# Side-chain swaps in a minibinder against a Roadblock/LAMTOR2 domain protein

The binder covers a mostly helical surface on a Roadblock/LAMTOR2 domain-containing protein from Xanthomonadales. Segments near both ends of the target sequence form this patch, which combines nonpolar side chains with serines, histidines and charged residues.

Target sequence: MSGKEERVSRSEEAIILHHLDSLMVKEQEISGVLVSTGDGFRVASRLTGSLSAEKLSAMASSLIAINEAVCKESSLGACRDLVIEASQGRILLMDIPHPAQKLILTVLCRAKVTMGQVLWAARGCRESLGKLFVGS

Starting binder, 64 residues: SEAKRLAEQLKEAVRKAAKRKGYTDSEIKNFQKFVDLEVAKGENDDEKVRIVESLAPFFYDLLN

Structure prediction before any mutation:
């Protein structure tokens, strides 16, 4: 809203956190959620104590930038979701529409998750926040 | 409808409390838009009432 360090307003931050909490409750296999800026700054998170929201925010920024470059170089259009599959779980990244900031939703989930359920829930979160930030 | 009445009561309480605590008009509008968007998720009046009631924890610290 105001400066670079206040990328969203206090009310927006609170509402983002509400939706992150809802996502965690709705999908038990989600183990962490984070909203960050395209510049790599944390906005809101629910992560285990061993994870650094700040480091993940920086990594999310880099991952999205590379994903965008790959989609552009490959002539595949705008990137949508990025899914990273690891031995112990998956990471999902997607944009959240916002009029002033590039926002990234990062979802960490356990290996036994049904990926369709997580995608659906994350897209629902993205949709709710997008309606708030840029209207219906 | 009952949900509309409750939602309007909540939005007015939120406006008053947020103004006392120094929130900007833009921030107050964000909170009120949030209420409306959440209530709109309900498919009928009973579900919308439950949604309004479920927002109490979110606004608890603001209102108290």
């Amino acid at each position: 809203m105001s400066g670079k360090e206040e990328r969203v307003s206090r009310s927006e931050e609170a509402i983002i956190l509400h939706h992150l909490d809802s996502l965690m409750v709705k999908e038990q296999e989600i183990s962490g959620v984070l909203v960050s800026t395209g510049d790599g700054f944390r906005v809101a998170s629910r992560l285990t104590g061993s994870l650094s929201a700040e480091k993940l925010s920086a990594m999310a920024s880099s991952l999205i930038a590379i994903n965008e470059a790959v989609c552009k170089e490959s002539s595949l259009g705008a990137c949508r979701d990025l899914v990273i599959e690891a031995s112990q779980g998956r990471i999902l990244l997607m944009d959240i529409p916002h009029p002033a900031q590039k926002l990234i939703l990062t979802v960490l989930c356990r290996a036994k998750v049904t990926m369709g359920q997580v995608l659906w829930a994350a897209r629902g979160c993205r949709e709710s926040l997008g309606k708030l930030f840029v209207g219906s | 409808s009952e949900a509309k009445r409750l939602a309007e009561q909540l939005k007015e309480a939120v406006r008053k409390a947020a103004k006392r605590k120094g929130y900007t008009d833009s921030e107050i509008k964000n909170f009120q838009k949030f209420v409306d968007l959440e209530v709109a998720k309900g498919e009928n009046d009973d579900e919308k009432v439950r949604i309004v009631e479920s927002l109490a924890p979110f606004f608890y610290d603001l209102l108290n």

All structures and outcomes here are computed rather than measured, so every judgment of binding is a prediction drawn from a modeled interface.

The binder's second helix supplies most of the starting contacts, running from Glu27 beside target Arg10 to Lys41 beside target Ser128. Tyr23 contributes from the preceding loop and Phe58 from the third helix. Residues belong to the binder unless marked as the target's. Each mutant is made from and compared with the current lead, initially the starting binder.

## The loop and the start of the second helix

Swapping loop residue Tyr23 to Arg gives a mutant that scores far below the current lead. The tyrosine rests against target Arg10, whereas the mutant has no reliable modeled placement. Replacing an aromatic ring with a positive charge beside another arginine plausibly trades packing for repulsion.

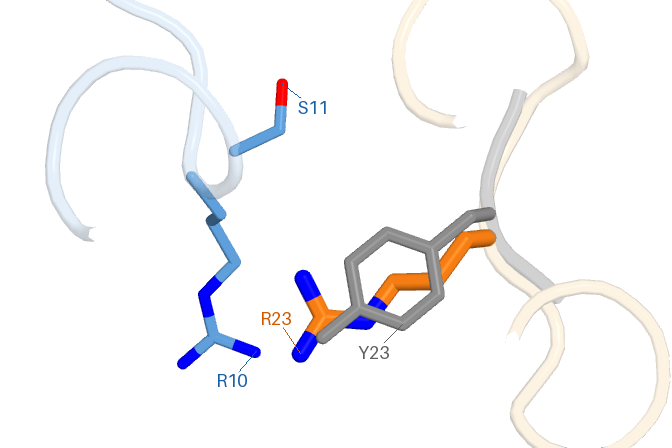
Tyr23 to Arg near target Arg10 and Ser11, with the old side chain gray, the new one orange and target residues blue. Each close-up shows one of several predicted models, with close polar atoms joined by dashes; only those that persist from model to model count as bonds in the text.

Glu27 to Arg, in the second helix, also scores far below the lead. Glutamate touches target Ser9 and Ser11 and holds target Arg10 through a salt bridge and a hydrogen bond to its backbone. Arginine instead pairs with target Glu6 and Glu12, and the binder shifts. Other contacts form, but Tyr23 leaves target Arg10 and Asn30 loses its hydrogen bond to target Ser11, losses the new salt bridges apparently cannot offset.

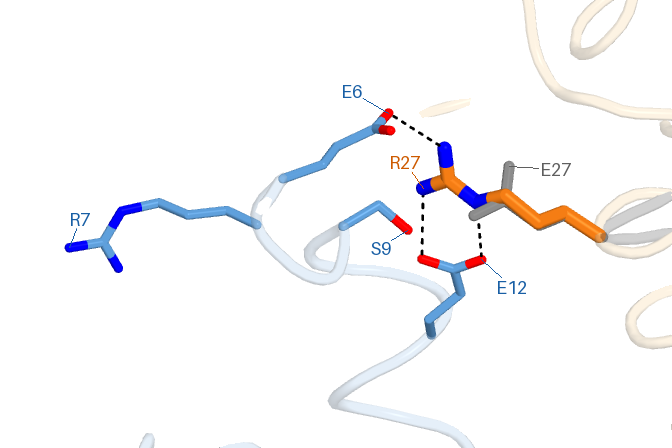
Glu27 to Arg near target Glu6, Arg7, Ser9 and Glu12, with the old binder overlaid on the new pose.

One turn along, Phe31 to Ile scores far below the lead. Phenylalanine lies against target Ser11 and Ile15, and with isoleucine the docking becomes uncertain. The shorter, branched side chain probably cannot fill the ring's space, despite being nonpolar.

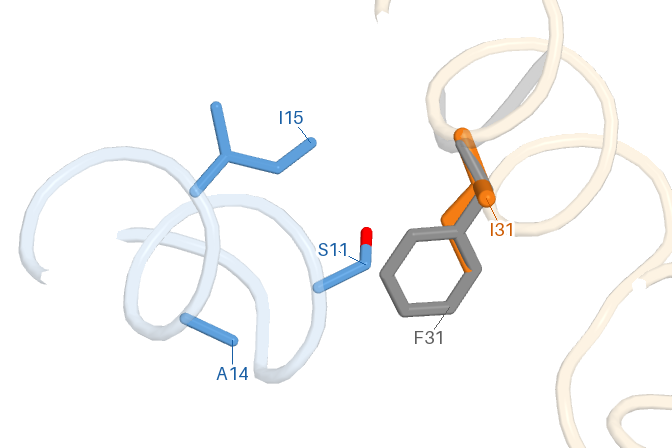
Phe31 to Ile beside target Ser11, Ala14 and Ile15.

## Along the face of the second helix

Together, Phe31 to Leu, Glu38 to Leu and Lys41 to Arg score far below the lead, with no dependable complex predicted. The swaps alter the ring against target Ile15, a glancing contact with target His18 and His19, and the hydrogen-bond partner of target Ser128. Losing the ring may suffice, as the isoleucine mutant suggests, but the effects cannot be separated.

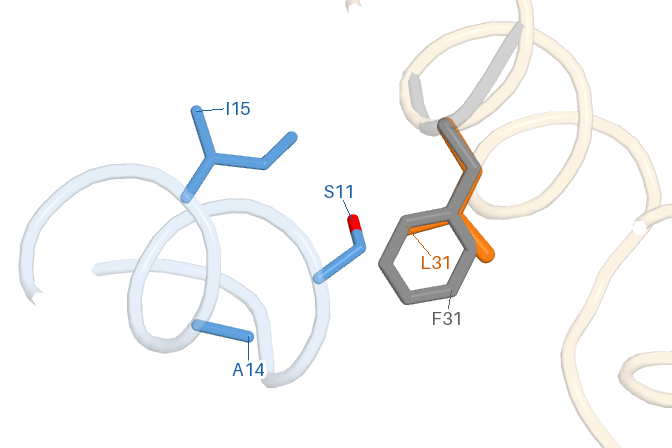
Phe31 to Leu near target Ser11, Ala14 and Ile15, with the mutant overlaid on the earlier pose.

A mutant combining Glu27 to Pro, Asn30 to Gln and Leu37 to Lys scores far below the lead and cannot be placed with confidence. The original residues hydrogen-bond to target Arg10 and Ser11 and, in leucine's case, lean on target Lys131 and Leu132. Proline removes the acid, glutamine lengthens the amide and lysine adds charge at a packing site, so any could contribute.

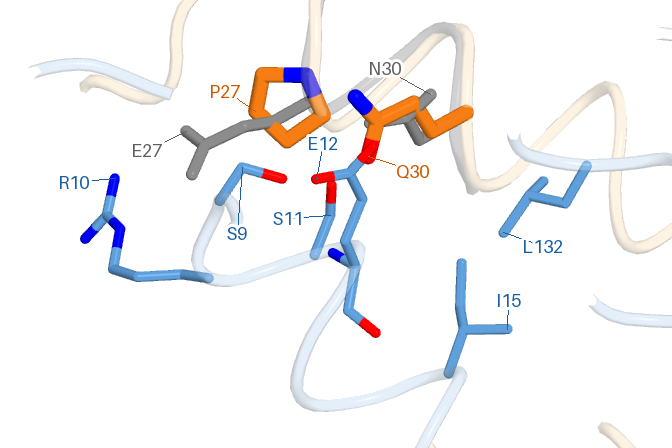
Glu27 to Pro and Asn30 to Gln, overlaid on the earlier pose, near target Ser9, Arg10, Ser11 and Leu132.

Lys33 to Tyr scores about level with the lead and is not kept. Lysine hydrogen-bonds to the backbone of target Lys131 and Leu132, while tyrosine simply lies against target Leu132 and Gly135. Elsewhere, Leu62 meets target Ala14 and Phe58 leaves target Ile15. The lysine's hydrogen bonds appear replaceable.

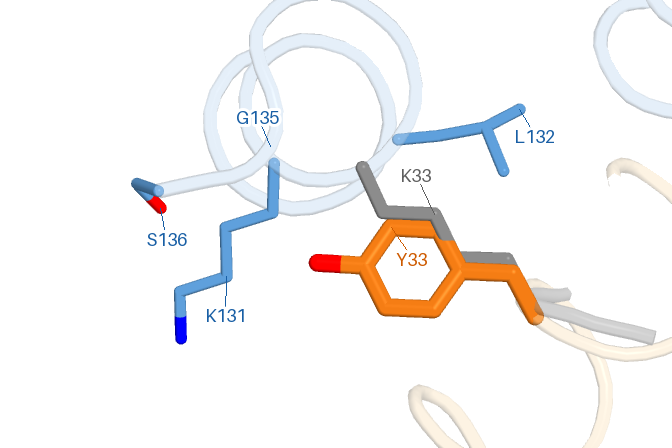
Lys33 to Tyr beside target Lys131, Leu132, Gly135 and Ser136.

With Glu38 to Val, the binder scores far below the lead. Glutamate only grazes target His18 and His19, yet the mutant has no trustworthy docked position. Such light contact does not explain the drop; valine's poor fit to helices or the lost negative charge may matter.

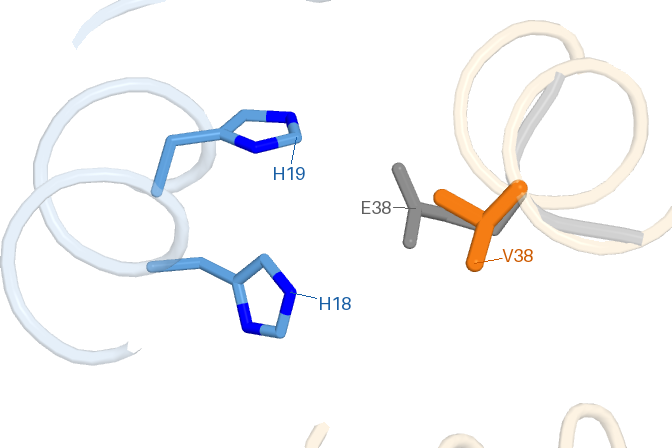
Glu38 to Val, overlaid on the earlier pose, near target His18 and His19.

Changing Asn30 to Tyr, Phe34 to Leu and Phe58 to Leu puts the score far below the lead's and leaves the placement unresolved. In the lead, Asn30 hydrogen-bonds to target Ser11, both rings cover target Ile15 and His18, and Phe58 also reaches target Ala14. Crowding at the polar site or thinner nonpolar packing could be responsible.

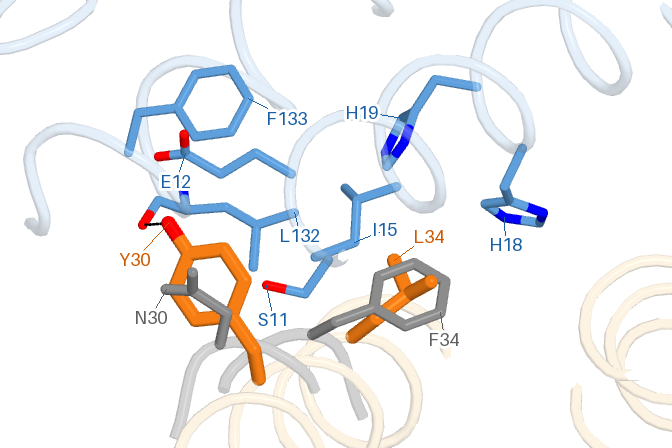
Asn30 to Tyr and Phe34 to Leu among target residues including Ser11, Ile15, His18 and Leu132.

Glu38 to Lys scores far below the lead. The light touch on target His18 and His19 gives way to an uncertain complex. Because lysine suits helices well, loss of the acid is a better shared explanation for this result and valine's.

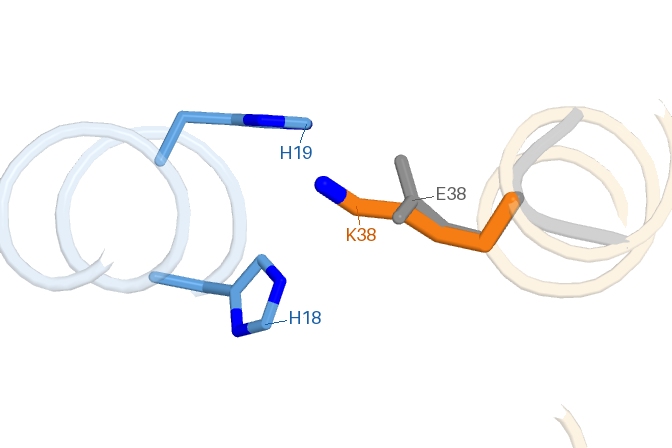
Glu38 to Lys, overlaid on the earlier pose, near target His18 and His19.

## The flanking first and third helices

Lys21 to Gln, in the first helix, scores above the lead and replaces it. Lysine makes no consistent target contact, while glutamine brushes target Arg10. Removing a positive charge near that arginine may ease the approach. Leu62 also gains target Ala14 as Phe58 loses target Ile15, although the same exchange accompanies Lys33 to Tyr without benefit.

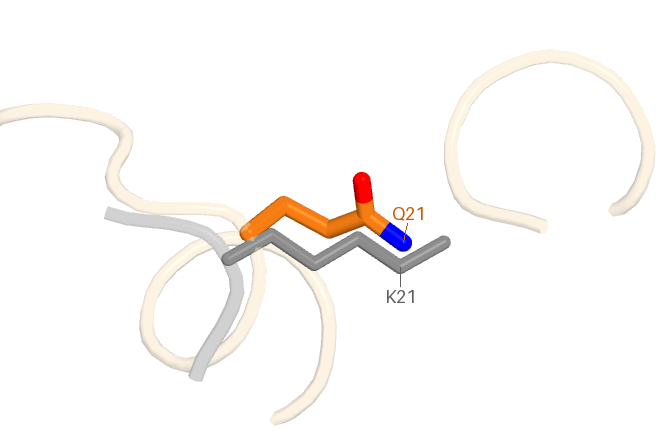
Lys21 to Gln, with no target residue close enough to draw.

Three swaps in the third helix, Lys48 to Arg, Pro57 to Gln and Tyr60 to His, jointly score above the current lead and are carried forward. None of these positions steadily touches the target before or after. However, a backbone hydrogen bond now links Gln21 to target Arg10, and Tyr23 reaches target Ser11. Replacing a helical proline might settle the fold, but no single swap can be credited.

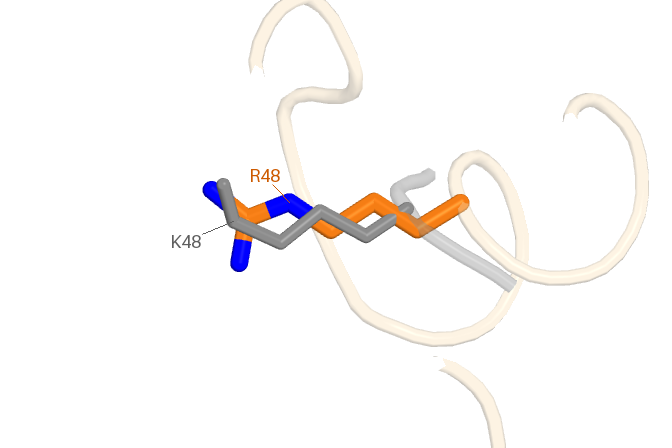
Lys48 to Arg, with no target residue within drawing range.

## Polar positions on the second helix

Lys33 to Leu leaves the score essentially unchanged, and the lead retains lysine. Leucine keeps contact with target Leu132 but cannot hydrogen-bond to the target backbone. As with tyrosine, packing alone seems sufficient here.

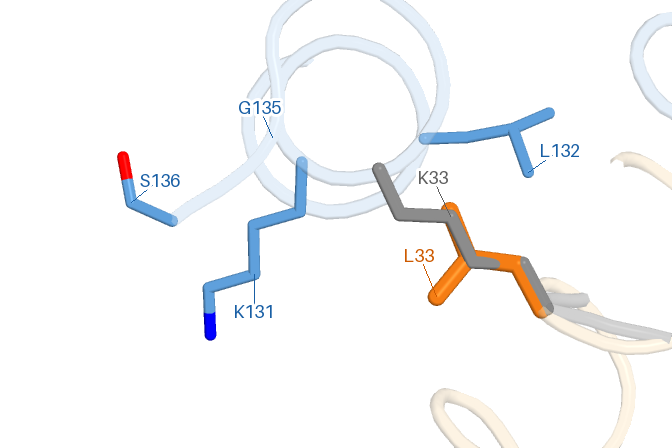
Lys33 to Leu beside target Lys131, Leu132, Gly135 and Ser136.

The Glu27 to Met mutant scores far below the current lead. In this lead, glutamate touches target Ser9 and Ser11 and hydrogen-bonds to the backbone of target Arg10 and Ser11. Methionine has similar reach but yields no convincing complex, suggesting that the site depends on oxygen atoms that accept hydrogen bonds.

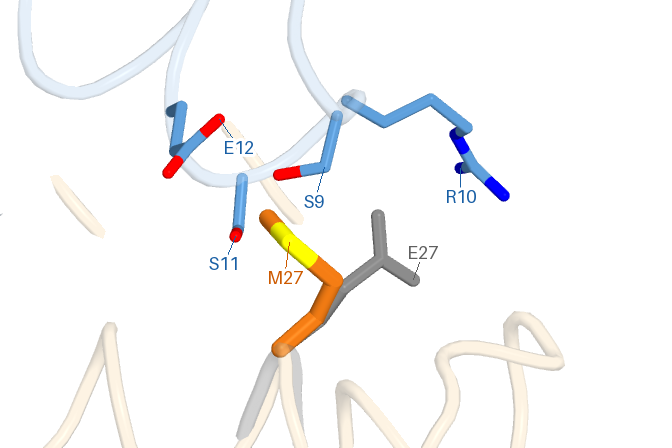
Glu27 to Met, overlaid on the earlier pose, near target Ser9, Arg10, Ser11 and Glu12.

Lys41 to Ser scores below the lead. Lysine hydrogen-bonds to target Ser128, whereas serine makes no lasting target contact. Although still polar, it is probably too short to span the gap.

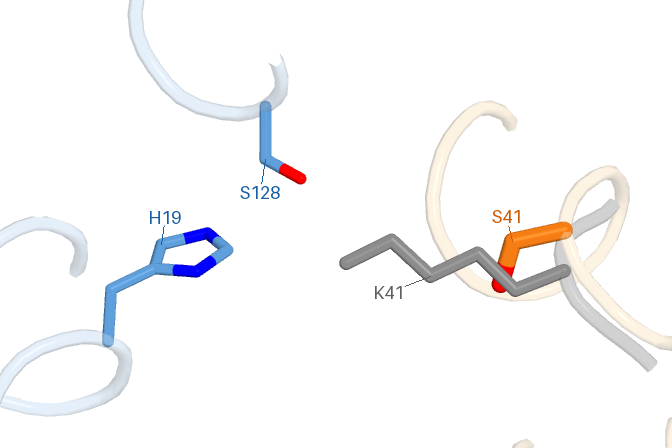
Lys41 to Ser near target His19 and Ser128.

Combining Asn30 to Trp, Lys33 to Pro and Glu38 to Ala sends the score far below the lead's. The original residues meet target Ser11, the target's Lys131 and Leu132, and its histidine pair, respectively; the mutant's placement is unreliable. A bulky ring, a proline within the helix and the missing acid are all plausible causes.

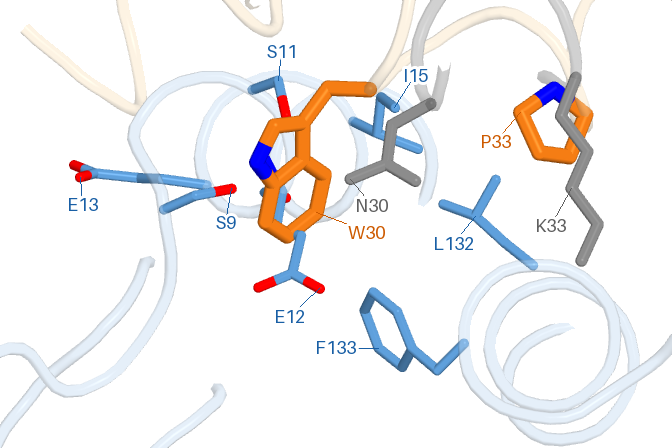
Asn30 to Trp and Lys33 to Pro, overlaid on the earlier pose, near target Ser11, Glu12, Ile15 and Leu132.

Glu38 to Lys, now made in the updated lead, again scores far below it. This time a complex is resolved: lysine skims target His18 but not target His19, and Phe58 loses target Ala14. These small changes hardly account for the drop, though it again fits a preference for negative charge here.

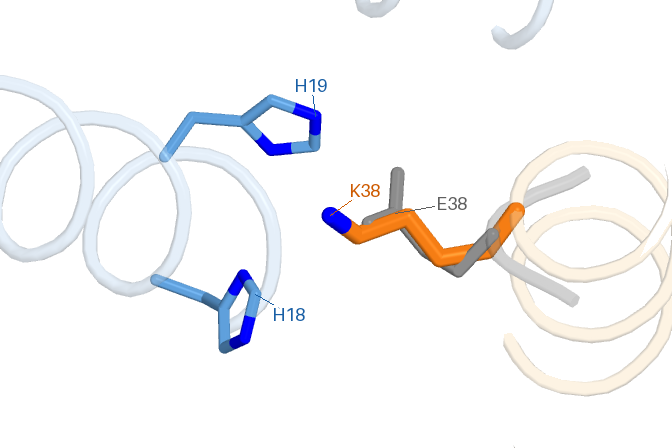
Glu38 to Lys beside target His18 and His19.

## Around target Arg10 and Ala14

Leu62 to Lys, in the third helix, scores below the lead. Both side chains touch target Ala14, and Phe31 now does too, but hydrogen bonds from Gln21 to target Arg10 and from Glu27 to the backbone of target Ser11 disappear. A charged side chain may suit alanine's methyl group less well and disturb the binder's seating.

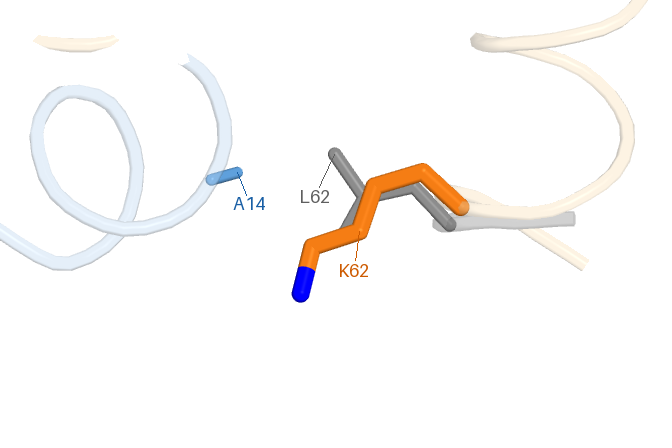
Leu62 to Lys beside target Ala14.

Gln21 to Lys, Gln32 to Ala and Asp61 to Asn, one in each helix, together score on a par with the lead and are not adopted. The restored lysine only brushes target Arg10, but Gly22 takes up a backbone hydrogen bond to that residue, possibly compensating for the one Gln21 made. Positions 32 and 61 have no stable target contact in either form.

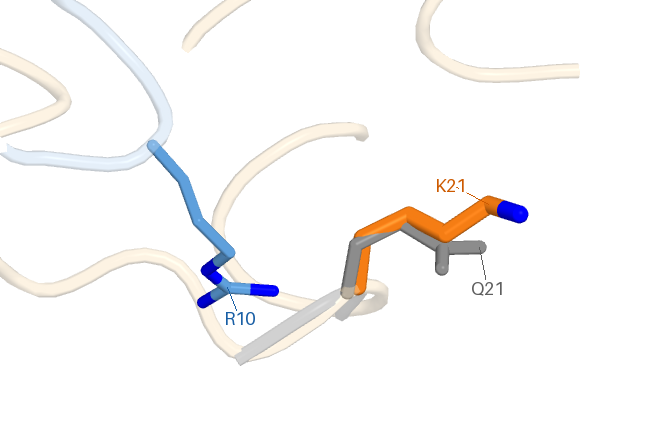
Gln21 to Lys near target Arg10.

Glu27 to Asp, in the second helix, scores above the current lead and takes its place. The shorter acid hydrogen-bonds to target Ser9 and Ser11, keeping the bond to the latter's backbone but losing the one to target Arg10. Gly22 gains a backbone hydrogen bond to that arginine, while Tyr23 releases target Ser11. Unlike arginine or methionine, aspartate preserves the carboxylate, and it appears to position that group better among the serines.

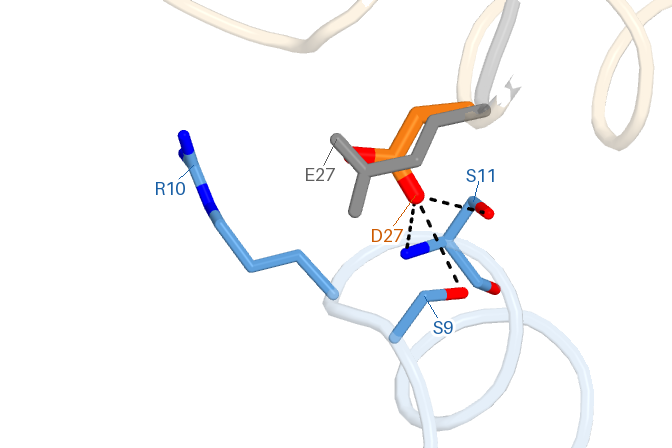
Glu27 to Asp beside target Ser9, Arg10 and Ser11.

## The assembled interface

The best design carries Lys21 to Gln, Glu27 to Asp, Lys48 to Arg, Pro57 to Gln and Tyr60 to His. It scores far above the starting binder, and its interface is predicted with confidence.

Final sequence: SEAKRLAEQLKEAVRKAAKRQGYTDSDIKNFQKFVDLEVAKGENDDERVRIVESLAQFFHDLLN

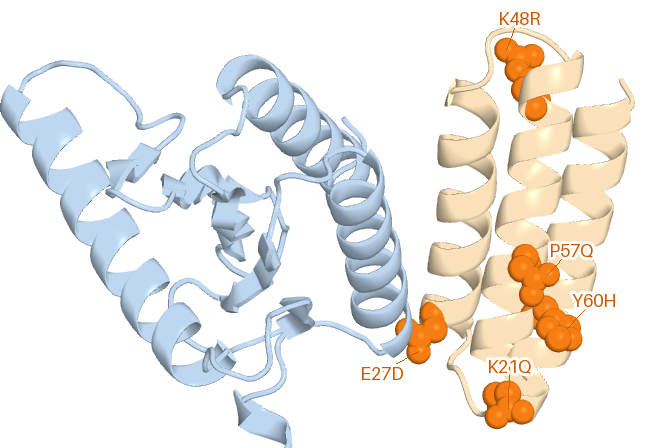
The final complex, with the target pale blue, the binder pale orange and side chains that differ from the start as orange spheres.

The predictions favor an acid at binder position 27, preferably aspartate, to hydrogen-bond with target Ser9 and Ser11. Asn30 sits alongside it, while Tyr23 and the backbone at positions 21 and 22 hold target Arg10. Glutamine is favored over lysine at position 21 when swapped alone.

Across target Ala14, Ile15 and His18, the favored surface is nonpolar, comprising Phe31, Phe34, Phe58 and Leu62, although Phe34 and Phe58 are tested only in combination. Glutamate is preferred at position 38 despite its sparse contacts, and position 41 favors a hydrogen-bond donor long enough to reach target Ser128. Beside target Leu132, Leu37 supplies packing and position 33 accepts lysine, tyrosine or leucine. The third-helix swaps help as a group without touching the target.

The predictions argue against positive charge at positions 23, 27, 38 and 62, against removing the acid at 27 or 38, and against trading the Phe31 ring for a smaller aliphatic side chain.